# Fitting a helical minibinder to an MmcQ/YjbR protein

How does a small helical protein grip a surface built largely of loops, where aromatic rings lie among charged and polar side chains? Covering a ring is usually favorable, but covering a polar group strips away water that the binder must replace. This is the problem posed by our target, an MmcQ/YjbR family DNA-binding protein from uncultured Acetatifactor sp.

Target sequence: MREKIFAYIEKKYKATPEYPWGEDDGAVLRHGDNRKWFALVMNIGRVKLGLAGEDRVDVINLKIDDMVFKDALMQDRGIFPAYHMNKEHWITVLLDGTVEEAKVCGLIDLSFEATASKKKRRRRDAN

Starting minibinder, 78 residues: SARDELEEIKRRGKEVMALVEAGETPPKVLIEAIYGLLDALQYADYGDEELALAEEVDRILAAAYKEAIRKYREEQAQ

The predicted pose of the binder on its target:
Amino acid sequence: MREKIFAYIEKKYKATPEYPWGEDDGAVLRHGDNRKWFALVMNIGRVKLGLAGEDRVDVINLKIDDMVFKDALMQDRGIFPAYHMNKEHWITVLLDGTVEEAKVCGLIDLSFEATASKKKRRRRDAN
Amino acid sequence: SARDELEEIKRRGKEVMALVEAGETPPKVLIEAIYGLLDALQYADYGDEELALAEEVDRILAAAYKEAIRKYREEQAQ
Repeated sequence: MREKIFAYIEKKYKATPEYPWGEDDGAVLRHGDNRKWFALVMNIGRVKLGLAGEDRVDVINLKIDDMVFKDALMQDRGIFPAYHMNKEHWITVLLDGTVEEAKVCGLIDLSFEATASKKKRRRRDAN
Repeated sequence: SARDELEEIKRRGKEVMALVEAGETPPKVLIEAIYGLLDALQYADYGDEELALAEEVDRILAAAYKEAIRKYREEQAQ
């Protein structure tokens, strides 16, 4: 799923993964203007999420500004409190198929909005 | 100010890197500290004038993380 997520982000947001800590340690997706990241893709041990097994799994860390919505999301299978990120504003989402790809993409869109510069965060009328 | 906030994160990042290099603090503890600083950088309300400083801070934290995770992995390879 990682490759499909990267393709989605490149097509929609023109962002490509960066590896500031090495290719094995996480892929960061950044806004071009403020350089803030809107997604962090990692490969972590399942035990880090309290899951059974010794296998590693791909995850994506995303920012959710709306705390009520974030709390609701935390009830969904495959969505967890943030791994290493601020748990109050970030979630960790499995990329193993547990969460539908379309839903992952929708959450990415919300994170992109939540991390955009103040100029981009303004709502604009169509036209 | 956003500049003061970024300078403080920078200072703390350099302190963490020094601790990584000294080798007397468990790498896992230092990795958690670096994540806290990355979070602080992510939430810093800086504008275009501070972008170069923010990128410098990001590079300092990335360097500290790379060394800390390298040491952590060496410990796990036992």

Every structure and outcome here is a computed best guess, not a measurement. Each variant is made from, and compared with, the template, the best design so far. Mutations are always in the binder.

## 1. Glu32 to Asp, Tyr35 to Phe and Asp45 to Phe

On helix 2, Glu32 grazes target His84 and Tyr35 rests against it, while loop residue Asp45 pairs with target Lys118. Consider Asp, Phe and Phe in their respective places. Does predicted binding rise, fall or hold?

It falls, and no reliable pose emerges. Losing the salt bridge may contribute, but the mutations cannot be judged separately.

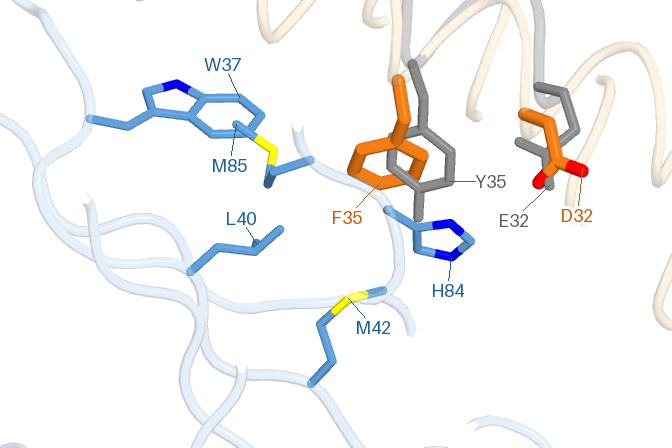
Tyr35 to Phe and Glu32 to Asp near target Trp37, His84 and Met85, with old side chains gray, new ones orange and target residues blue. Each close-up shows one of several predicted models, with close polar atoms joined by dashes; the discussion ignores those that don't recur across predictions.

## 2. Ala62 to Asn

Ala62, on helix 3, touches target Pro20. Does Asn here disrupt association?

Yes, in the prediction, which leaves the binder's placement uncertain. A larger, polar group may be hard to accommodate in this particular template.

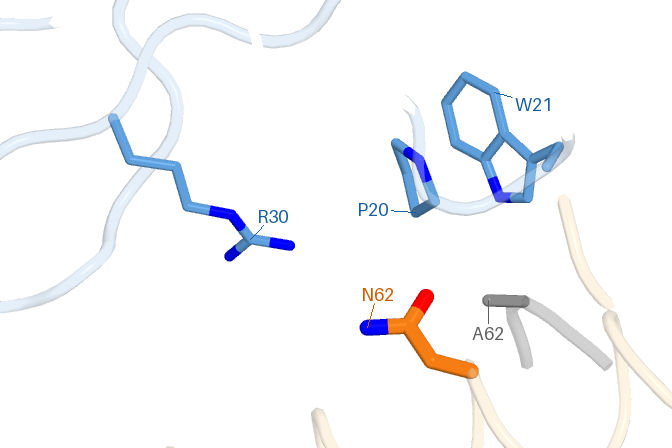
Ala62 to Asn beside target Pro20, Trp21 and Arg30.

## 3. Asp39 to Asn

Asp39, on helix 2, lies against target Asn86 and hydrogen-bonds to it. Does neutral Asn give the target a stronger partner?

No, a weaker one is predicted. Without a trustworthy pose, the contacts cannot tell us why.

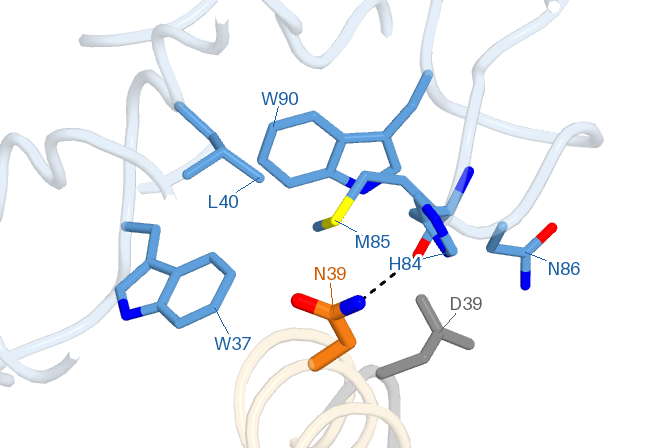
Asp39 to Asn near target His84, Met85 and Asn86.

## 4. Asp45 to Tyr

Asp45 makes the loop's salt bridge to target Lys118. Rank Tyr here against the template: which binds more strongly?

The template, by prediction; the variant finds no convincing pose. Both variants with a ring here fare worse, consistent with the charge pair being useful.

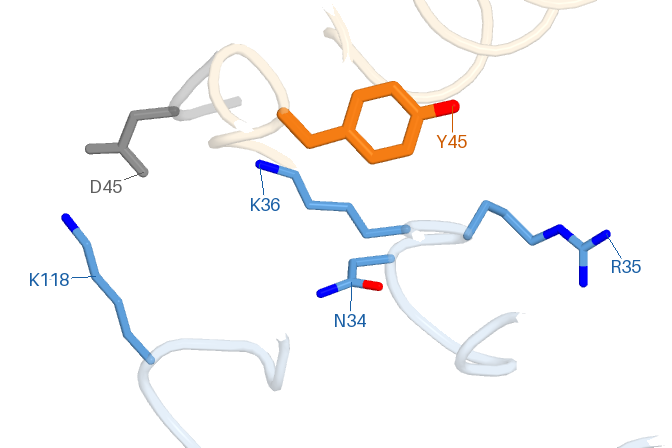
Asp45 to Tyr, laid onto the template's pose, near target Lys36 and Lys118.

## 5. Tyr65 to Leu

Tyr65, on helix 3, leans on target Trp21 and Asp25. What would you predict for engagement with Leu?

Stronger engagement is expected, and this becomes the template. Leu65 touches only target Trp21, and binder Leu38, Gln42 and Tyr43 lose contact with target Trp21, Trp90 and Asn86, respectively. Those losses hardly explain a gain; perhaps a smaller side chain sits more comfortably beside the indole.

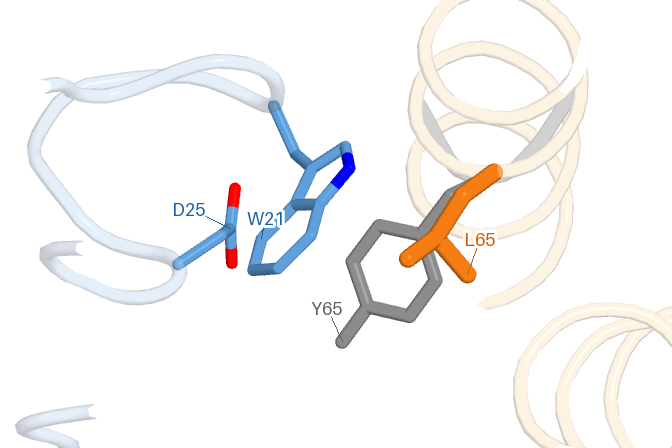
Tyr65 to Leu beside target Trp21 and Asp25.

## 6. Asp39 to Asn

Consider again exchanging Asp39, the hydrogen-bond partner of target Asn86, for Asn, now with Leu65 present. Does this raise, lower or preserve binding?

It raises predicted binding and is carried forward. Asn39 hydrogen-bonds to the backbone of target His84 and Asn86 and nestles against Met85, while binder Gln42 and Tyr43 regain their lost contacts. An amide can donate hydrogen bonds, as a carboxylate cannot, which may suit this loop. Since the same mutation loses alongside Tyr65, its benefit apparently depends on how the rest of the binder sits.

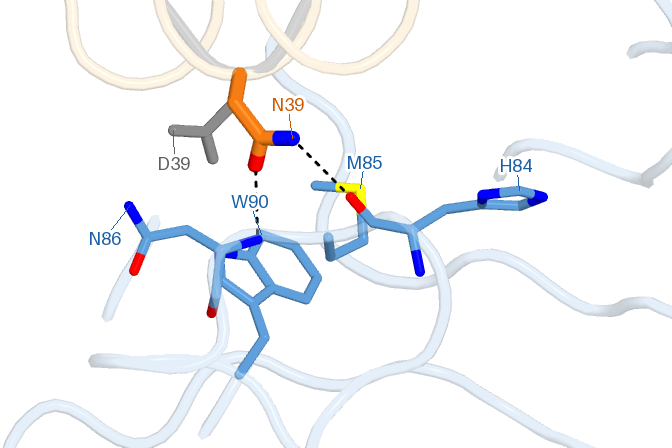
Asp39 to Asn among target His84, Met85, Asn86 and Trp90.

## 7. Asp4 to Glu

Asp4, on helix 1, has no lasting contact with the target. Does Glu disrupt association?

No, modelled association is unaffected, and the template stays. Glu4 likewise stays clear of the target and keeps the charge, so presumably little changes.

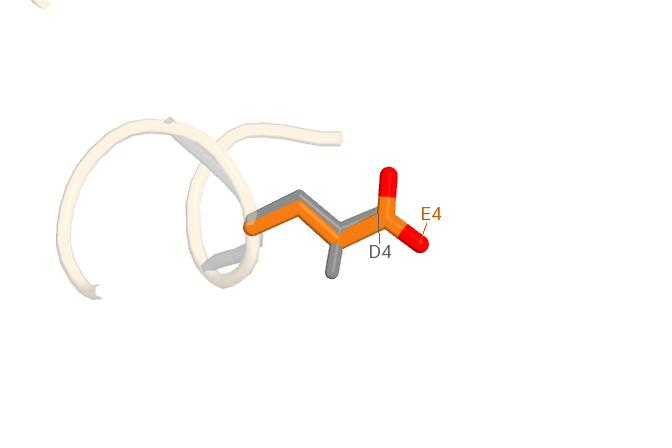
Asp4 to Glu, with no target residue close enough to draw.

## 8. Leu51 to Asp

Leu51, on helix 3, lies along target Asn34 and Arg35. Would Asp make a stronger partner?

No, a far weaker one is predicted, with no dependable pose. An acid near arginine sounds attractive, but Leu probably covers the nonpolar parts of these residues, which a short carboxylate does poorly.

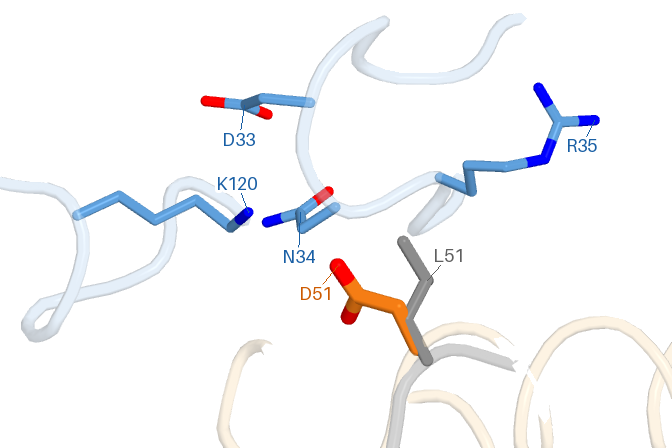
Leu51 to Asp near target Asp33, Asn34 and Arg35.

## 9. Ile60 to Ala

Ile60, on helix 3, makes no persistent target contact. Which binds more strongly, the Ala variant or the template?

The template, by a wide predicted margin; the variant cannot be placed reliably. Interface contacts offer no explanation, but Ile60 may support the packing between the binder's own helices.

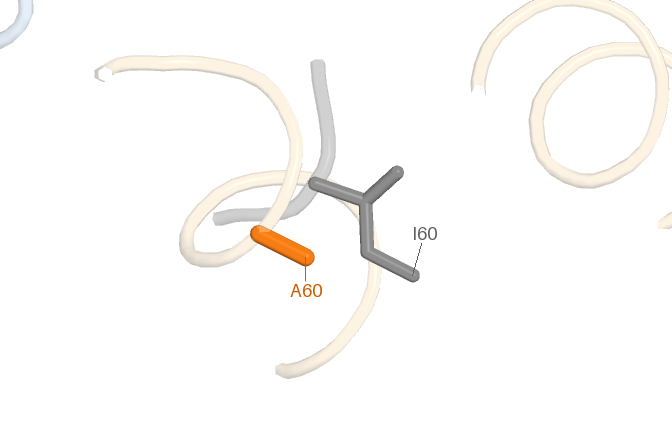
Ile60 to Ala, laid onto the template's pose, with no target residue close enough to draw.

## 10. Lys66 to His

Lys66, on helix 3, rests against target Trp21. What follows for engagement if it becomes His?

Much weaker engagement is predicted, and the pose is unresolved. Lysine's flexible methylene chain can lie along an indole, and the shorter, stiffer His may be unable to follow it.

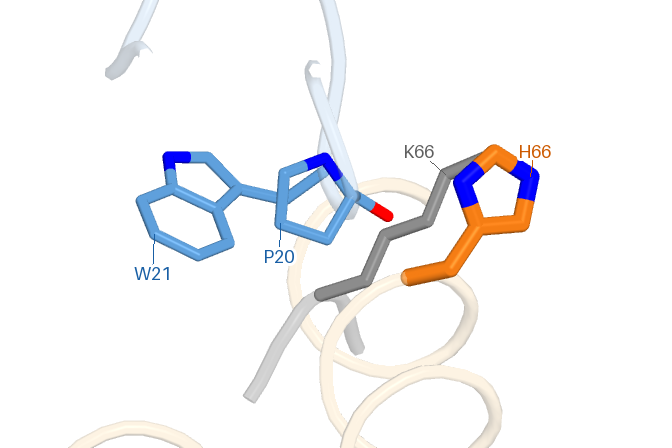
Lys66 to His beside target Pro20 and Trp21.

## 11. Leu51 to Phe

Consider Phe in place of Leu51, against target Asn34 and Arg35. Does binding rise, fall or hold?

Computed binding falls. Phe51 keeps both neighbors and binder Tyr43 reaches target Lys63, but binder Glu55 no longer lies against target Arg35. The penalty is milder than with Asp, suggesting that nonpolar character matters here and that Leu has the better shape.

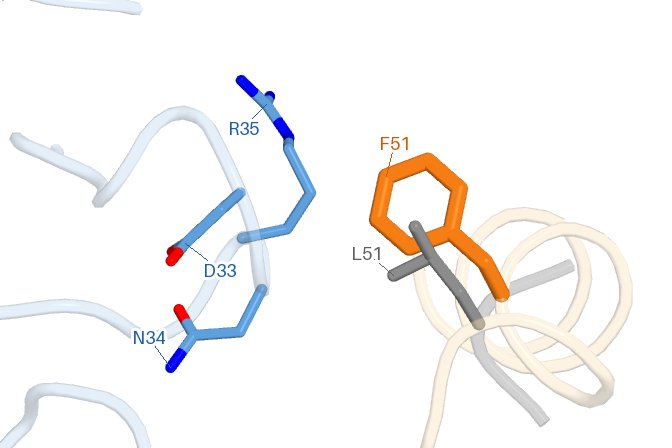
Leu51 to Phe near target Asp33, Asn34 and Arg35.

## 12. Leu65 to Phe

Leu65 touches target Trp21. Does Phe disrupt association?

Yes, severely, according to the prediction. Phe65 still meets the same tryptophan, so the contacts do not explain the drop. Together with the Tyr comparison, it suggests that a ring fits less well than Leu.

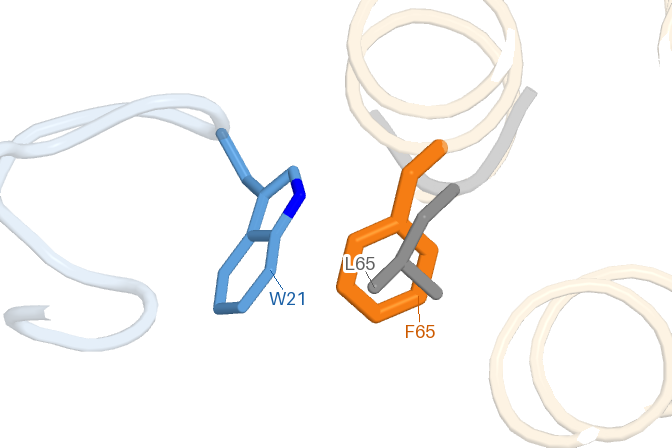
Leu65 to Phe beside target Trp21.

## 13. Tyr46 to Thr

Loop residue Tyr46 hydrogen-bonds to the backbone of target Asn34 and lies against Lys36. Does Thr offer the target a stronger partner?

No, a much weaker one is expected, with no settled pose. Thr keeps a hydroxyl, but probably lacks both the reach for that bond and the surface to cover the lysine.

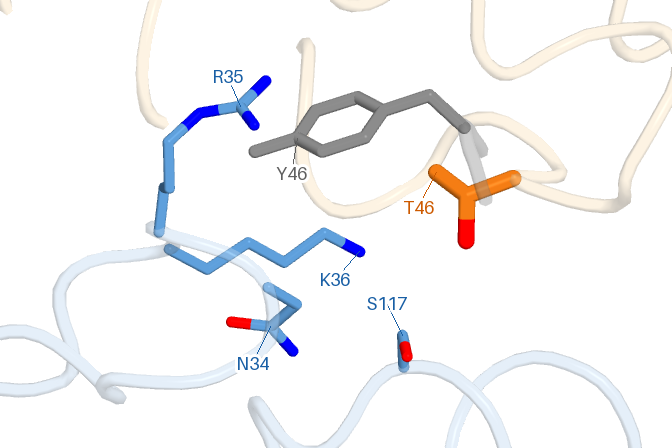
Tyr46 to Thr near target Asn34, Arg35 and Lys36.

## 14. Tyr35 to Trp

Tyr35 rests on target His84. Rank Trp against the template: which binds more strongly?

The variant is predicted to, and it becomes the template. Trp35 keeps that contact, hydrogen-bonds to the histidine, and also reaches target Trp21, Trp37 and Leu40. The larger indole seems to fill a mostly nonpolar hollow that Tyr only partly occupies.

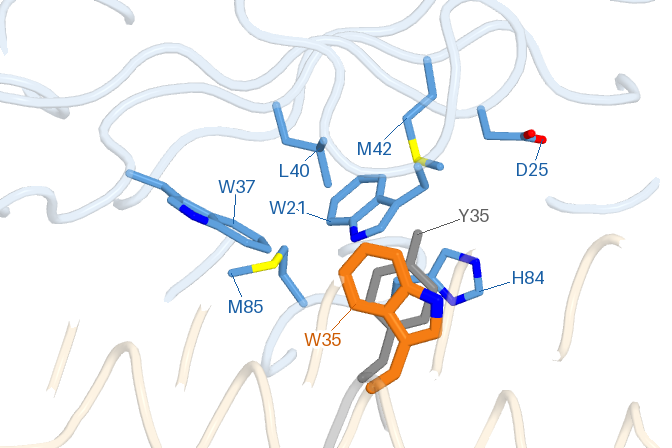
Tyr35 to Trp among target Trp21, Trp37, Leu40 and His84.

## 15. Ala44 to Lys

Loop residue Ala44 hydrogen-bonds through its backbone to target Lys36. What do you expect Lys to do to engagement?

It is predicted to weaken it greatly, leaving no credible pose. A positive charge beside the target's lysine may be repelled.

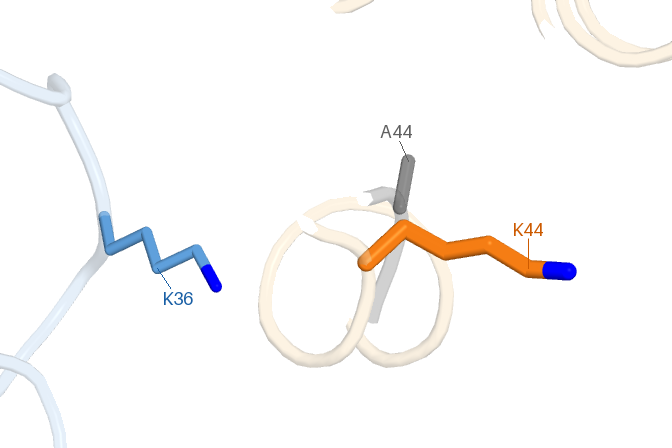
Ala44 to Lys beside target Lys36.

## 16. Ala44 to Asp

Consider Asp for the same Ala44, next to target Lys36. Is binding raised, lowered or preserved?

It is roughly preserved in the prediction, so Ala stays. Asp44 keeps the backbone bond, binder Asp45 settles against target Lys118, and binder Gln42 loses packing with target Lys36 and Trp90. This position seems to work through its backbone, tolerating an acid without profiting from it.

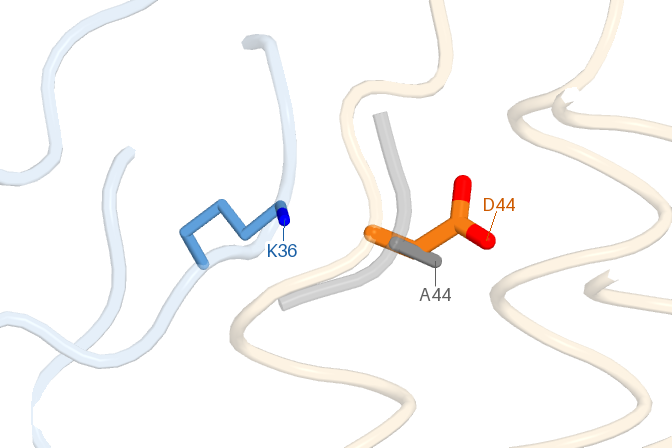
Ala44 to Asp beside target Lys36.

## 17. Leu65 to Phe

Leu65 now shares target Trp21 with binder Trp35. Does Phe at position 65 disrupt association in this setting?

Yes, predicted association weakens. Phe65 retains target Trp21 and binder Trp35 gains target Met42, but binder Asn39 loses packing against target Asn86. The ring may nudge the binder into a less favorable seat.

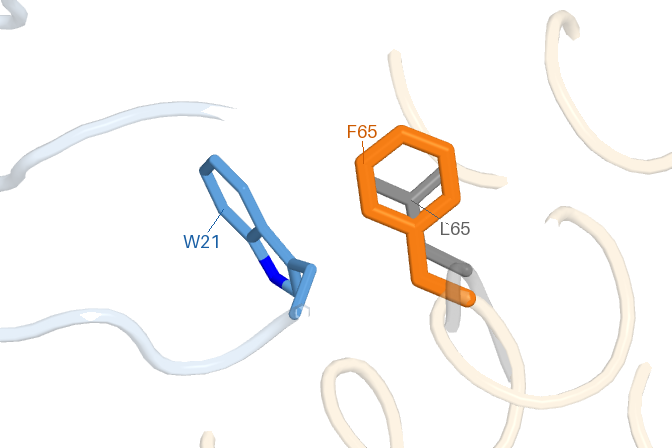
Leu65 to Phe next to target Trp21.

## 18. Tyr43 to Glu, Ala62 to Asn and Arg73 to Lys

Tyr43, on helix 2, touches target Asn86 and His89. On helix 3, Ala62 meets target Pro20, and Arg73 pairs with target Asp25. Do Glu, Asn and Lys, respectively, make a stronger partner?

Yes, by prediction, and all three are kept. Glu43 forms a salt bridge with target Lys63, and Lys73 preserves the one with target Asp25. Asn62 keeps target Pro20 while touching and hydrogen-bonding to Trp21. Binder Trp35 also gains target Met85, and binder Ile69 gains target Trp21.

The new polar pairings may help, but no mutation can claim the credit. Asn62 alone loses on the starting design, so it may either suit this setting or be carried by its companions.

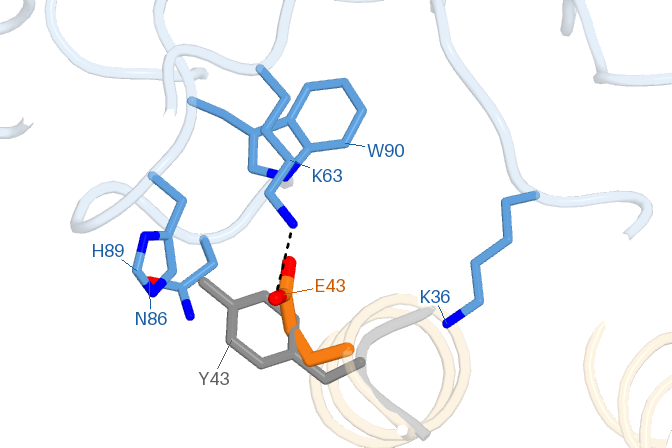
Tyr43 to Glu near target Lys63, Asn86 and His89.

## 19. Ile69 to Leu

Ile69, on helix 3, contacts target Trp21 and Asp25. Which binds more strongly, the Leu variant or the template?

Neither; they look equivalent in the prediction, and Ile stays. Leu69 touches the same residues, suggesting that either branching pattern fits.

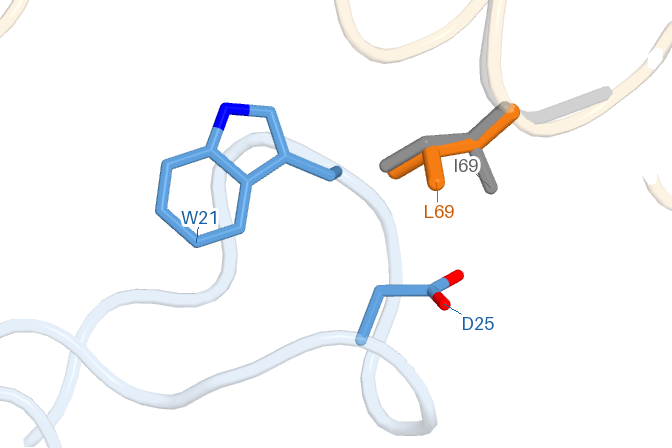
Ile69 to Leu beside target Trp21 and Asp25.

## What does this target want from a binder?

The best design is variant 18, predicted to bind far better than the start and with a confidently modelled interface. It carries Trp35, Asn39, Glu43, Asn62, Leu65 and Lys73.

Final sequence: SARDELEEIKRRGKEVMALVEAGETPPKVLIEAIWGLLNALQEADYGDEELALAEEVDRILNAALKEAIRKYKEEQAQ

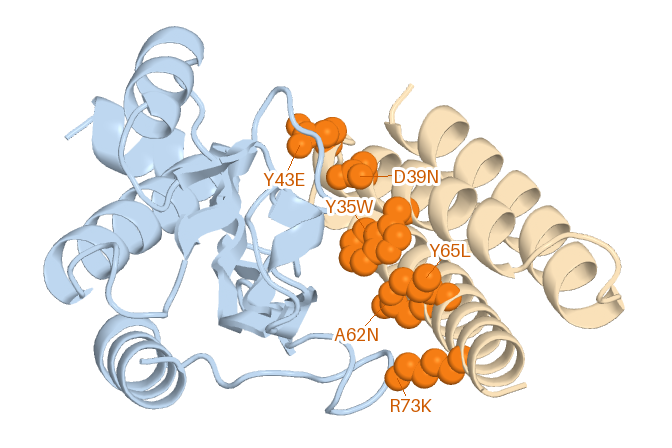
The final complex, with the target pale blue, the binder pale orange and side chains that differ from the start as orange spheres.

On helix 2, the predictions favor a large aromatic at position 35, reaching target Trp21, Trp37, Leu40 and His84. With Leu65 present, they favor an amide at 39 to bond with the backbone of target His84 and Asn86. Binder Leu38 and Gln42 adjoin target Trp37, though neither is varied here.

Around target Trp21, they favor aliphatic surfaces from the binder: Leu at 65, the long chain of Lys at 66, and Ile or Leu at 69. Along target Asn34 to Lys36, they favor binder Tyr46 and Leu51, with Ala or Asp at 44. Binder Glu43, Asp45, Asp58 and Lys73 supply modelled salt bridges to target Lys63, Lys118, Arg30 and Asp25, respectively, although only Asp45 is tested alone.

The predictions disfavor rings at binder positions 45, 51, 65 and 66, an acid at 51, Lys at 44, and shortening Tyr46. They also argue against trimming Ile60, even though it has no steady contact with the target.